Q: A methionine lies among charged residues on the surface of acetylglutamate kinase from Methanomassiliicoccales. How does this nanobody meet it?

Target: MSTFLFKIGGNALSDAKDRRRFCDAVSTMIDSGTRVIIVHGGGPEINKVLEMKGIQPKKVNGLRVTDKDTLDVVEGTLSSINGSLVRSLKRSGVKALGVPGYVVALCKRKEPSIVDGTAVDLMYVGDVSSVDIGAIEGLFDNGITPVIYPIGADENGDHLNINADSMASGVASALRCEEMVQITDVPGVLMDVKDPSSKIDEMTLIEVDELIRKGIISGGMIPKVEACREALGAGVEKVRMMNGKDDRIVISDITSGSKEGTIIRRG

Starting nanobody: QVQLQESGGGLVQPGGSLRLSCAASGTPIDLLPLGWYRQAPGKERELVASILVSGRTKYAESVEGRFTISRDNVKNTLYLQMNSLKPEDTAMYYCRDFRTQSWGQGTQVTVSS

Co-folded model of the target and the binder:
């Protein structure tokens, strides 16, 4: 039985019509005998809530320094986003359940980061140590589609802010998902960002590195391809980047050899 | 600096074949991610075929199975072999270097019944 993991990018499903289209695609895939698992983040919405509360965000090497007040905002915001997505999935006929990362994974607090020779504590930020495959399979056995938000916990039960791409990569690898799909707001990797027809259908990590070196992959595409590299490095065999905002795309066609988006493989 | 010059266009009957050439100068062609575009009257330019440095190719659905992109590193030339041509293939054809986003001057292909 094929299992697909969707990782939802920060702005990819902000529009209700885009969200409905995604949820309908998930329903179609499940009705056709596919198992689906969903992981999402919430970076832009978390930033907005932090600003409204007067909490100044701090980042070290792209990771959010997360004190207890920041963690409360992160968890509350992720829980709210999760509930909204679960509701939308249920409206499309999907038996969805929102779960925090600590239900399906054991996590560990990150060691302090070294910046210019100085250790900087990221505080309540963690990594996935292991994935509880049995917990996830138990949900599937009950016909449940898990919708995971990346709040983990350590062995003491302390909550941790987990990078959504890292959570998605760990879960997809542990389940040996047929494909991990990043739902984004871009068509894929473009040879010319001004020309949608220049989308690359499939490439290897060596080809990704070449295009980065040539300056063809640059700017905001760098973090997206690096998330793909992380998943492939974790053991995922096939990662697809695809546009959640394009109403001409039939997302469920990925189960039948679609060329939509860009597929990246280790090579 | 890469300079690109297309040739090999012309008038052909439906079902016919043409081979377009794009001579490159300034850089070895096997170091460049390259493509062929076409622009039909009243339409925007569209990618027809591309080739990465690795040799990986991609084709537009409308030409897949009929067109072949290739390169000759000795002649420093990119090719587009076009078989089973149709009237809708009528367009100005351009080669492109994606590293610098450079274009050639174009060569006209006309497929008339």
């Amino acid at each position: 039985m094929s299992t697909f993991l969707f990782k939802i990018g920060g702005n990819a499903l902000s529009d209700a019509k885009d969200r409905r289209r995604f949820c309908d695609a998930v329903s179609t895939m499940i009705d056709s005998g596919t198992r689906v698992i969903i992981v999402h983040g919430g970076g832009p919405e978390i930033n907005k809530v932090l600003e409204m509360k007067g909490i100044q965000p701090k980042k070290v090497n792209g990771l959010r320094v997360t004190d207890k007040d920041t963690l409360d905002v992160v968890e509350g915001t992720l829980s709210s986003i999760n509930g909204s997505l679960v509701r939308s999935l249920k409206r499309s006929g999907v038996k969805a359940l929102g779960v925090p990362g600590y239900v399906v994974a054991l996590c560990k607090r990150k060691e302090p980061s070294i910046v210019d020779g100085t250790a900087v504590d990221l505080m309540y930020v963690g990594d996935v140590s292991s994935v509880d495959i049995g917990a996830i399979e138990g949900l599937f056995d009950n016909g449940i589609t898990p919708v995971i938000y990346p709040i983990g916990a350590d062995e003491n039960g302390d909550h941790l802010n987990i990078n959504a791409d890292s959570m998605a990569s760990g879960v997809a690898s542990a389940l040996r998902c047929e494909e991990m799909v990043q739902i984004t707001d871009v068509p894929g990797v473009l040879m010319d960002v001004k020309d949608p027809s220049s989308k690359i259908d499939e490439m290897t990590l060596i080809e990704v590195d070449e295009l980065i070196r040539k300056g063809i992959i640059s700017g905001g595409m760098i973090p997206k391809v690096e998330a793909c590299r992380e998943a492939l490095g974790a053991g995922v065999e096939k990662v697809r980047m695809m546009n959640g905002k394009d109403d001409r795309i039939v997302i469920s066609d990925i189960t039948s050899g679609s060329k939509e988006g860009t597929i990246i493989r280790r090579g | 600096q890469v300079q690109l010059q297309e040739s090999g266009g012309g008038l052909v009957q439906p079902g016919g074949s043409l081979r377009l050439s794009c001579a490159a100068s300034g850089t070895p062609i096997d170091l460049l991610p390259l493509g062929w575009y076409r622009q039909a009257p009243g339409k925007e330019r569209e990618l027809v075929a591309s080739i990465l440095v690795s040799g990986r190719t991609k084709y537009a659905e409308s030409v897949e199975g009929r067109f072949t992109i290739s390169r000759d590193n000795v002649k420093n030339t990119l090719y587009l072999q076009m078989n089973s041509l149709k009237p809708e293939d009528t367009a100005m054809y351009y080669c492109r270097d994606f590293r610098t986003q450079s274009w050639g001057q174009g060569t006209q292909v006309t497929v008339s019944s």

A: That is the target's M191, which the binder surrounds with P33, L52 and F98. Nearby, the target offers acidic D192, D201 and E207, and basic K214. Numbering runs sequentially along each chain, without an antibody scheme. However plausible, all structures and binding effects here are computed, not measured.

Q: The binder's P33 rests on the target's M191 and I216, V53 touches E210, and D30 has no lasting partner. What do D30S, P33V and V53I do?

A: Predicted binding is greatly reduced. No reliable pose emerges, and no single change can be blamed.

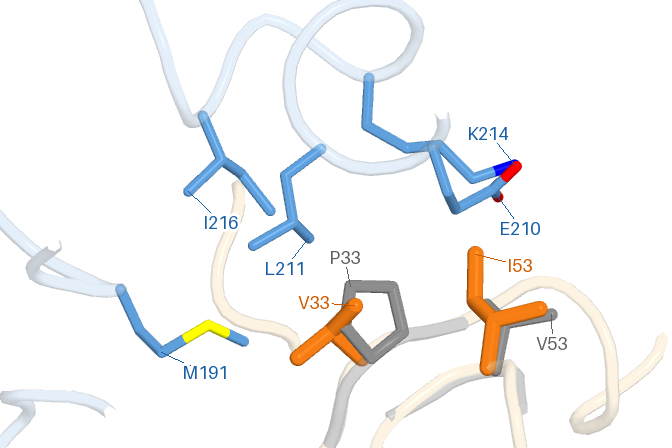
P33V and V53I are overlaid on the earlier pose near target M191 and E210, with old side chains gray, new ones orange and target residues blue. Dashes in these pictures mark polar contacts in a single prediction; some don't hold up in repeat predictions, and the text doesn't count them.

Q: The binder's F98, in CDR3, lies against the target's M191. What about F98Y?

A: It sharply reduces predicted binding and leaves the placement uncertain. The added hydroxyl may be awkward beside a nonpolar patch.

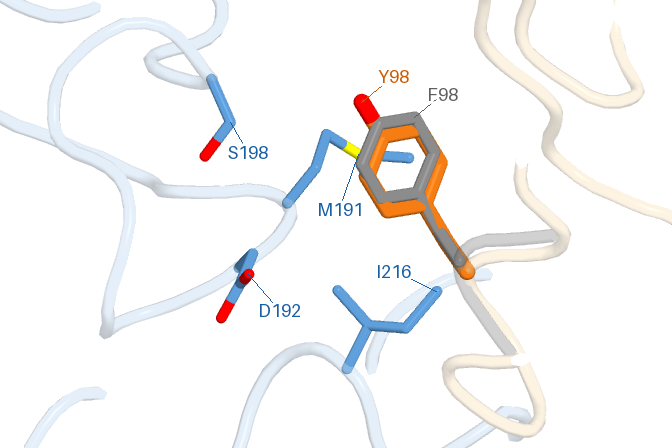
F98Y is shown with target M191, D192 and I216.

Q: The binder's L31 backbone hydrogen-bonds to the target's K214, P33 touches M191 and I216, and K58 bonds to the S197 and K199 backbones. How do L31I, P33F and K58R fare?

A: Predicted binding is far lower, without a convincing complex. Larger side chains at 33 or 58 might not fit.

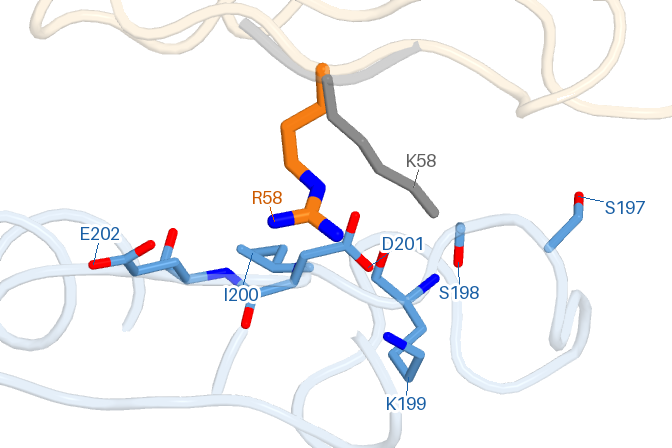
K58R is overlaid on the earlier pose near target S197, K199 and D201.

Q: The binder's R99 lies against the target's K214, while D30 and L34 make no steady contact. And D30S, L34M and R99E?

A: Predicted binding is greatly improved, so all three carry forward in the best design so far. E99 forms a salt bridge with K214, which the binder's P33 now also touches. S30 and M34 find no steady partner. Replacing repulsion with attraction is the likely reason, though R99E is not tested alone.

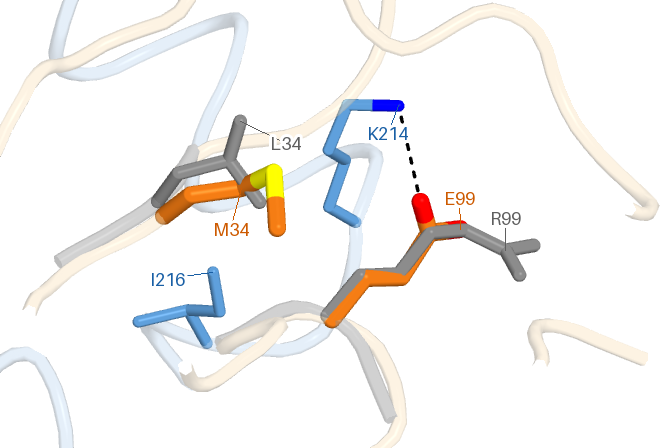
R99E and L34M are shown with target K214 and I216.

Q: The binder's P33 and L52 flank the target's M191, L52 also meets E207, and Q101 bonds to the M191 backbone. What follows from P33E, L52A and Q101N?

A: Predicted binding is strongly reduced, with no dependable pose. Adding charge and removing bulk could both spoil the nonpolar cover over M191.

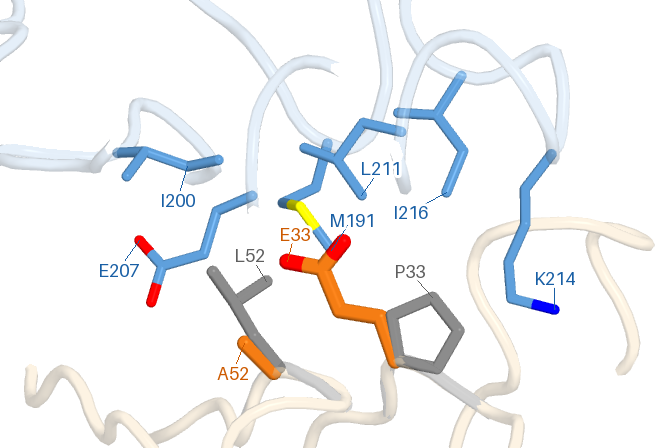
P33E and L52A are overlaid on the earlier pose near target M191 and E207.

Q: In CDR2, V53 touches the target's E210. What does V53P do?

A: Predicted binding is essentially unchanged, and valine stays. Proline only grazes the target's E210 and K214, suggesting that valine's packing contributes little.

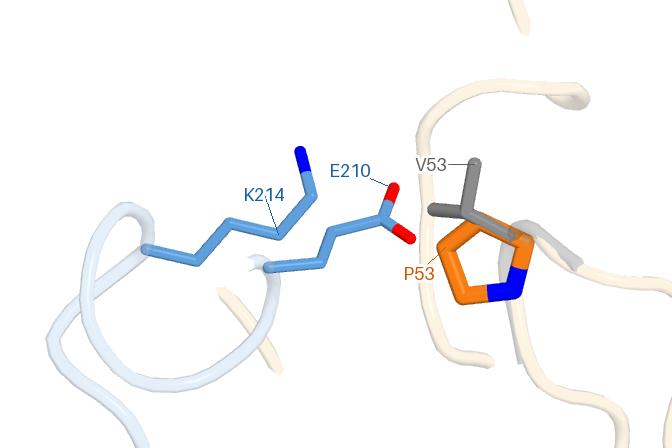
V53P is shown with target E210 and K214.

Q: In CDR1, P33 sits against the target's M191, K214 and I216. What about P33F alone?

A: Predicted binding is greatly reduced, and the nanobody has no clear placement. The space probably suits compact proline better than an aromatic ring, and proline may also shape the loop.

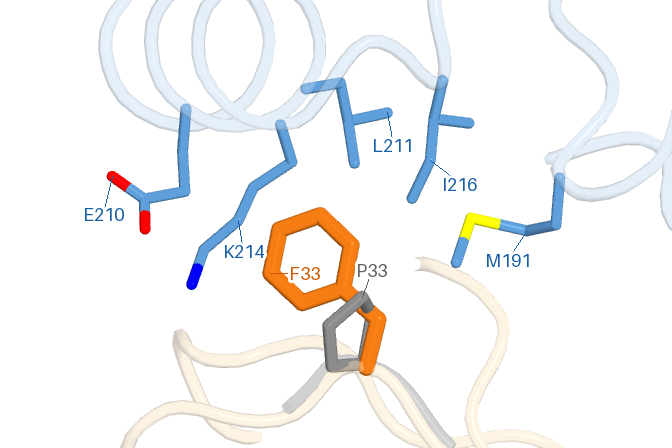
P33F is shown with target M191, K214 and I216.

Q: The binder's L52 touches the target's M191 and E207, while R96 and E99 form salt bridges with D192 and K214. How do L52I, R96L and E99D fare?

A: They greatly reduce predicted binding, leaving no trustworthy pose. Leucine cannot keep the first bridge, and the shorter aspartate may strain the second.

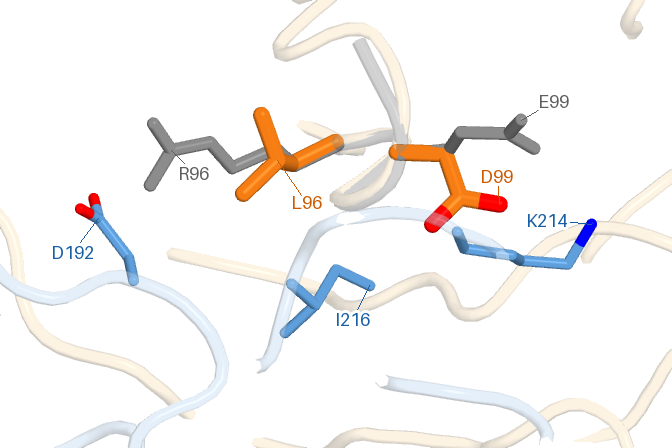
E99D and R96L are overlaid on the earlier pose near target D192 and K214.

Q: The binder's F98 still lies on the target's M191. What does F98Y do in the best design so far?

A: Predicted binding is reduced, though a pose holds this time. Y98 touches M191 and I216, and the binder's K58 gains packing against K199, but Q101 loses its bond to the M191 backbone. Accommodating the hydroxyl may cost more than the added contacts return.

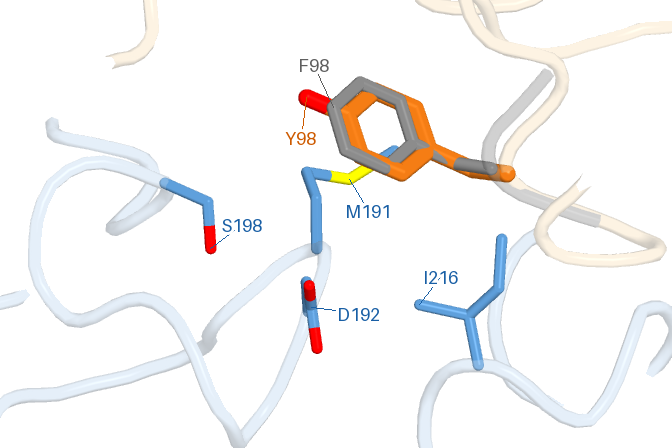
F98Y is shown with target M191, S198 and I216.

Q: The binder's L31 bonds to the target's K214, P33 covers M191, and R96 pairs with D192. What about L31V, P33R and R96L?

A: Predicted binding is much reduced, and no complex is placed with confidence. Crowding at 33 and loss of the salt bridge are both plausible causes.

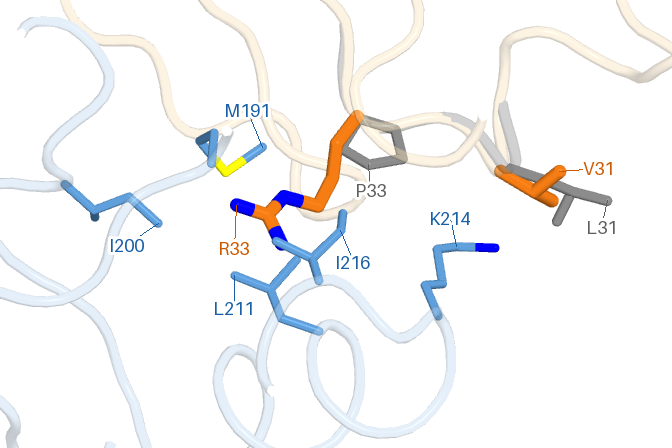
P33R and L31V are overlaid on the earlier pose near target M191 and K214.

Q: The binder's S54 hydrogen-bonds to the target's E207, while K58 and E99 pair with D201 and K214. And S54E, K58D and E99Y?

A: Predicted binding is greatly reduced, and the nanobody lands elsewhere. Y99 meets the target's Y102, A153, G157 and H159, D58 brushes L97 and G98, and E54 sits near the like-charged E75. The original acidic site probably repels the new carboxylates.

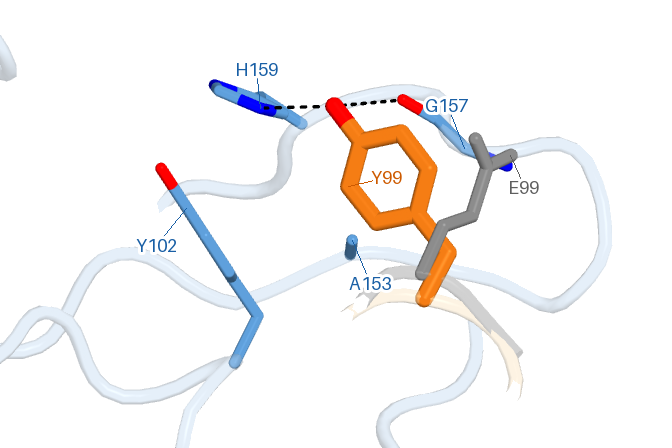
E99Y is shown near target Y102, A153, G157 and H159, with the old binder overlaid on the new pose.

Q: What if F98V replaces the binder's ring against the target's M191?

A: Predicted binding is heavily reduced, with no settled pose. Valine is probably too short to cover the methionine.

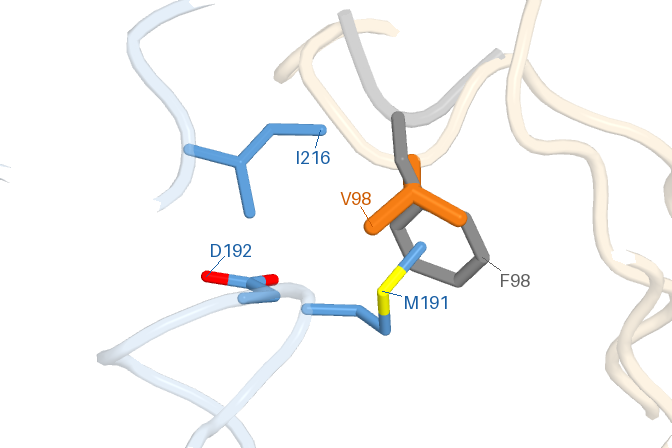
F98V is overlaid on the earlier pose near target M191 and I216.

Q: In CDR3, R96 pairs with the target's D192, while F98 and Q101 engage M191. What do R96T, F98Y and Q101E do?

A: This mutant's predicted binding is far lower and its placement unclear. Removing a positive charge and adding a negative one near D192 may compound the cost of tyrosine.

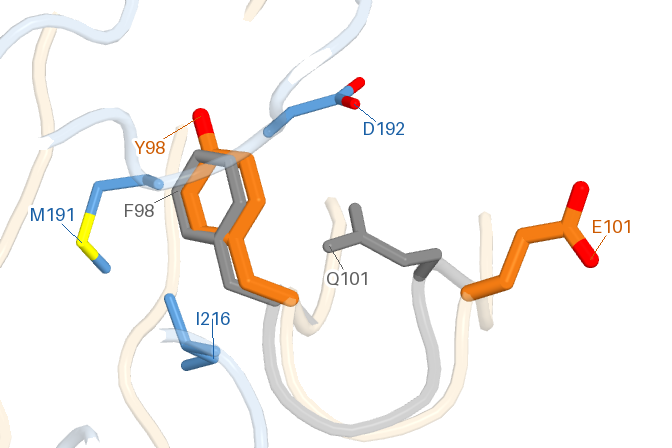
F98Y and Q101E are overlaid on the earlier pose near target M191 and D192.

Q: In CDR2, R56 forms a salt bridge with the target's E207, bonds to the E202 backbone and touches M203. How does R56G fare?

A: It greatly reduces predicted binding. Glycine hardly reaches E207, and the binder also loses P33's contact with K214 and Q101's bond to M191. New backbone bonds from V53 and S54 to the target's E210 apparently cannot compensate.

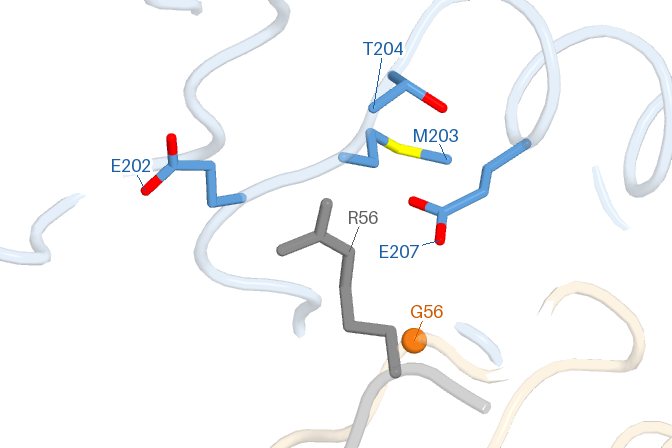
R56G is shown with target E202, M203 and E207.

Q: The binder's S30 has no steady partner, R56 pairs with the target's E207, and Q101 bonds to M191. What about S30D, R56N and Q101R?

A: Predicted binding is reduced. N56 hydrogen-bonds to E207 and the target's E202 backbone but offers no salt bridge. R101 only skims the target's G215, and R96 loses packing against D192. The remaining hydrogen bonds may explain why the loss is milder than with glycine.

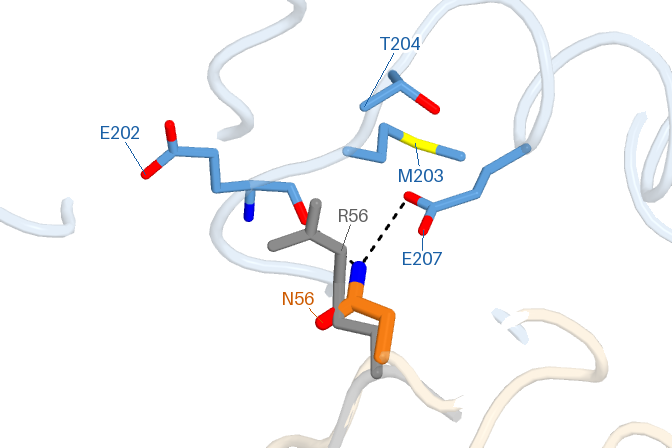
R56N is shown with target E202, M203 and E207.

Q: In CDR1, L31 bonds through its backbone to the target's K214. What does L31Q do?

A: Predicted binding is improved, and Q31 joins the best design so far. The same backbone bond remains, so the contacts do not explain the gain.

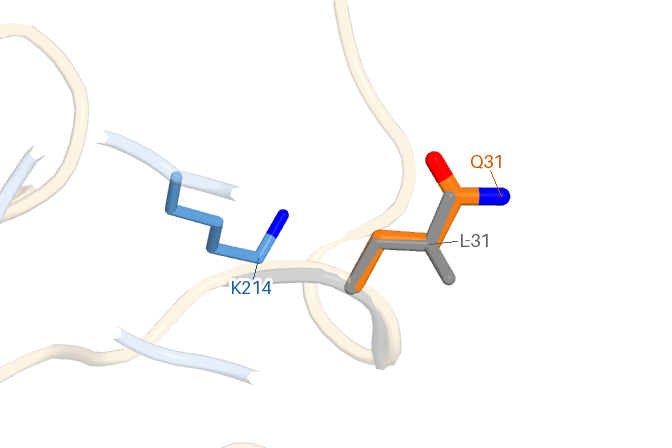
L31Q is shown with target K214.

Q: The binder's L52 and F98 touch the target's M191, and E99 pairs with K214. And L52V, F98Y and E99D?

A: Predicted binding is greatly reduced, without a credible pose. Shorter side chains at 52 and 99 may miss their partners, adding to the tyrosine's cost.

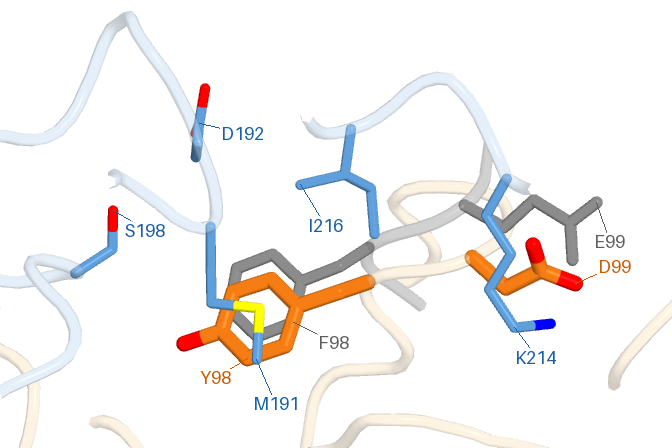
F98Y and E99D are shown with target M191, D192 and K214.

Q: Which design is best overall?

A: The one carrying D30S, L31Q, L34M and R99E, whose interface is confidently modelled and whose predicted binding is greatly improved over the start.

Final nanobody: QVQLQESGGGLVQPGGSLRLSCAASGTPISQLPMGWYRQAPGKERELVASILVSGRTKYAESVEGRFTISRDNVKNTLYLQMNSLKPEDTAMYYCRDFETQSWGQGTQVTVSS

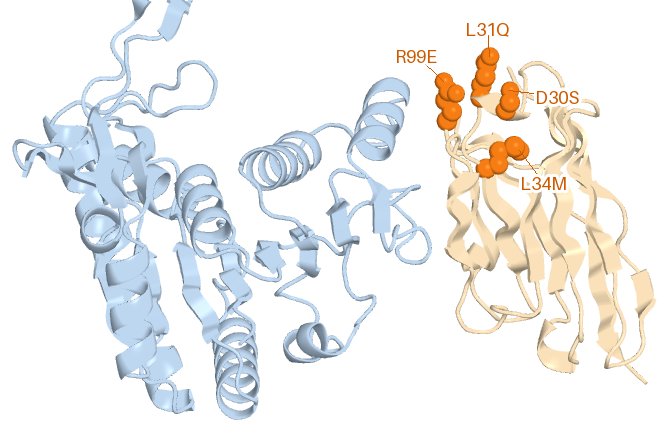
The final complex shows the target in pale blue, the binder in pale orange and the changed side chains as orange spheres.

Q: What does this target want from a binder?

A: The predictions favor a close nonpolar fit around the target's M191, supplied by compact P33, aromatic F98 and probably L52. Around that they favor complementary charges: binder R56 with E207, K58 with D201, R96 with D192, and E99 with K214. Of those four, only R56 is changed alone. Glutamine is preferred to leucine at binder position 31, and position 53 tolerates proline. The framework's Y37, L47 and E64 also touch the target but go untested.

The predictions argue against bulk at 33, a hydroxyl or a small side chain at 98, and removing the arginine at 56. Less certainly, since those changes come in groups, they disfavor shortening 52 or 99 and pointing acids toward the target's acidic patch.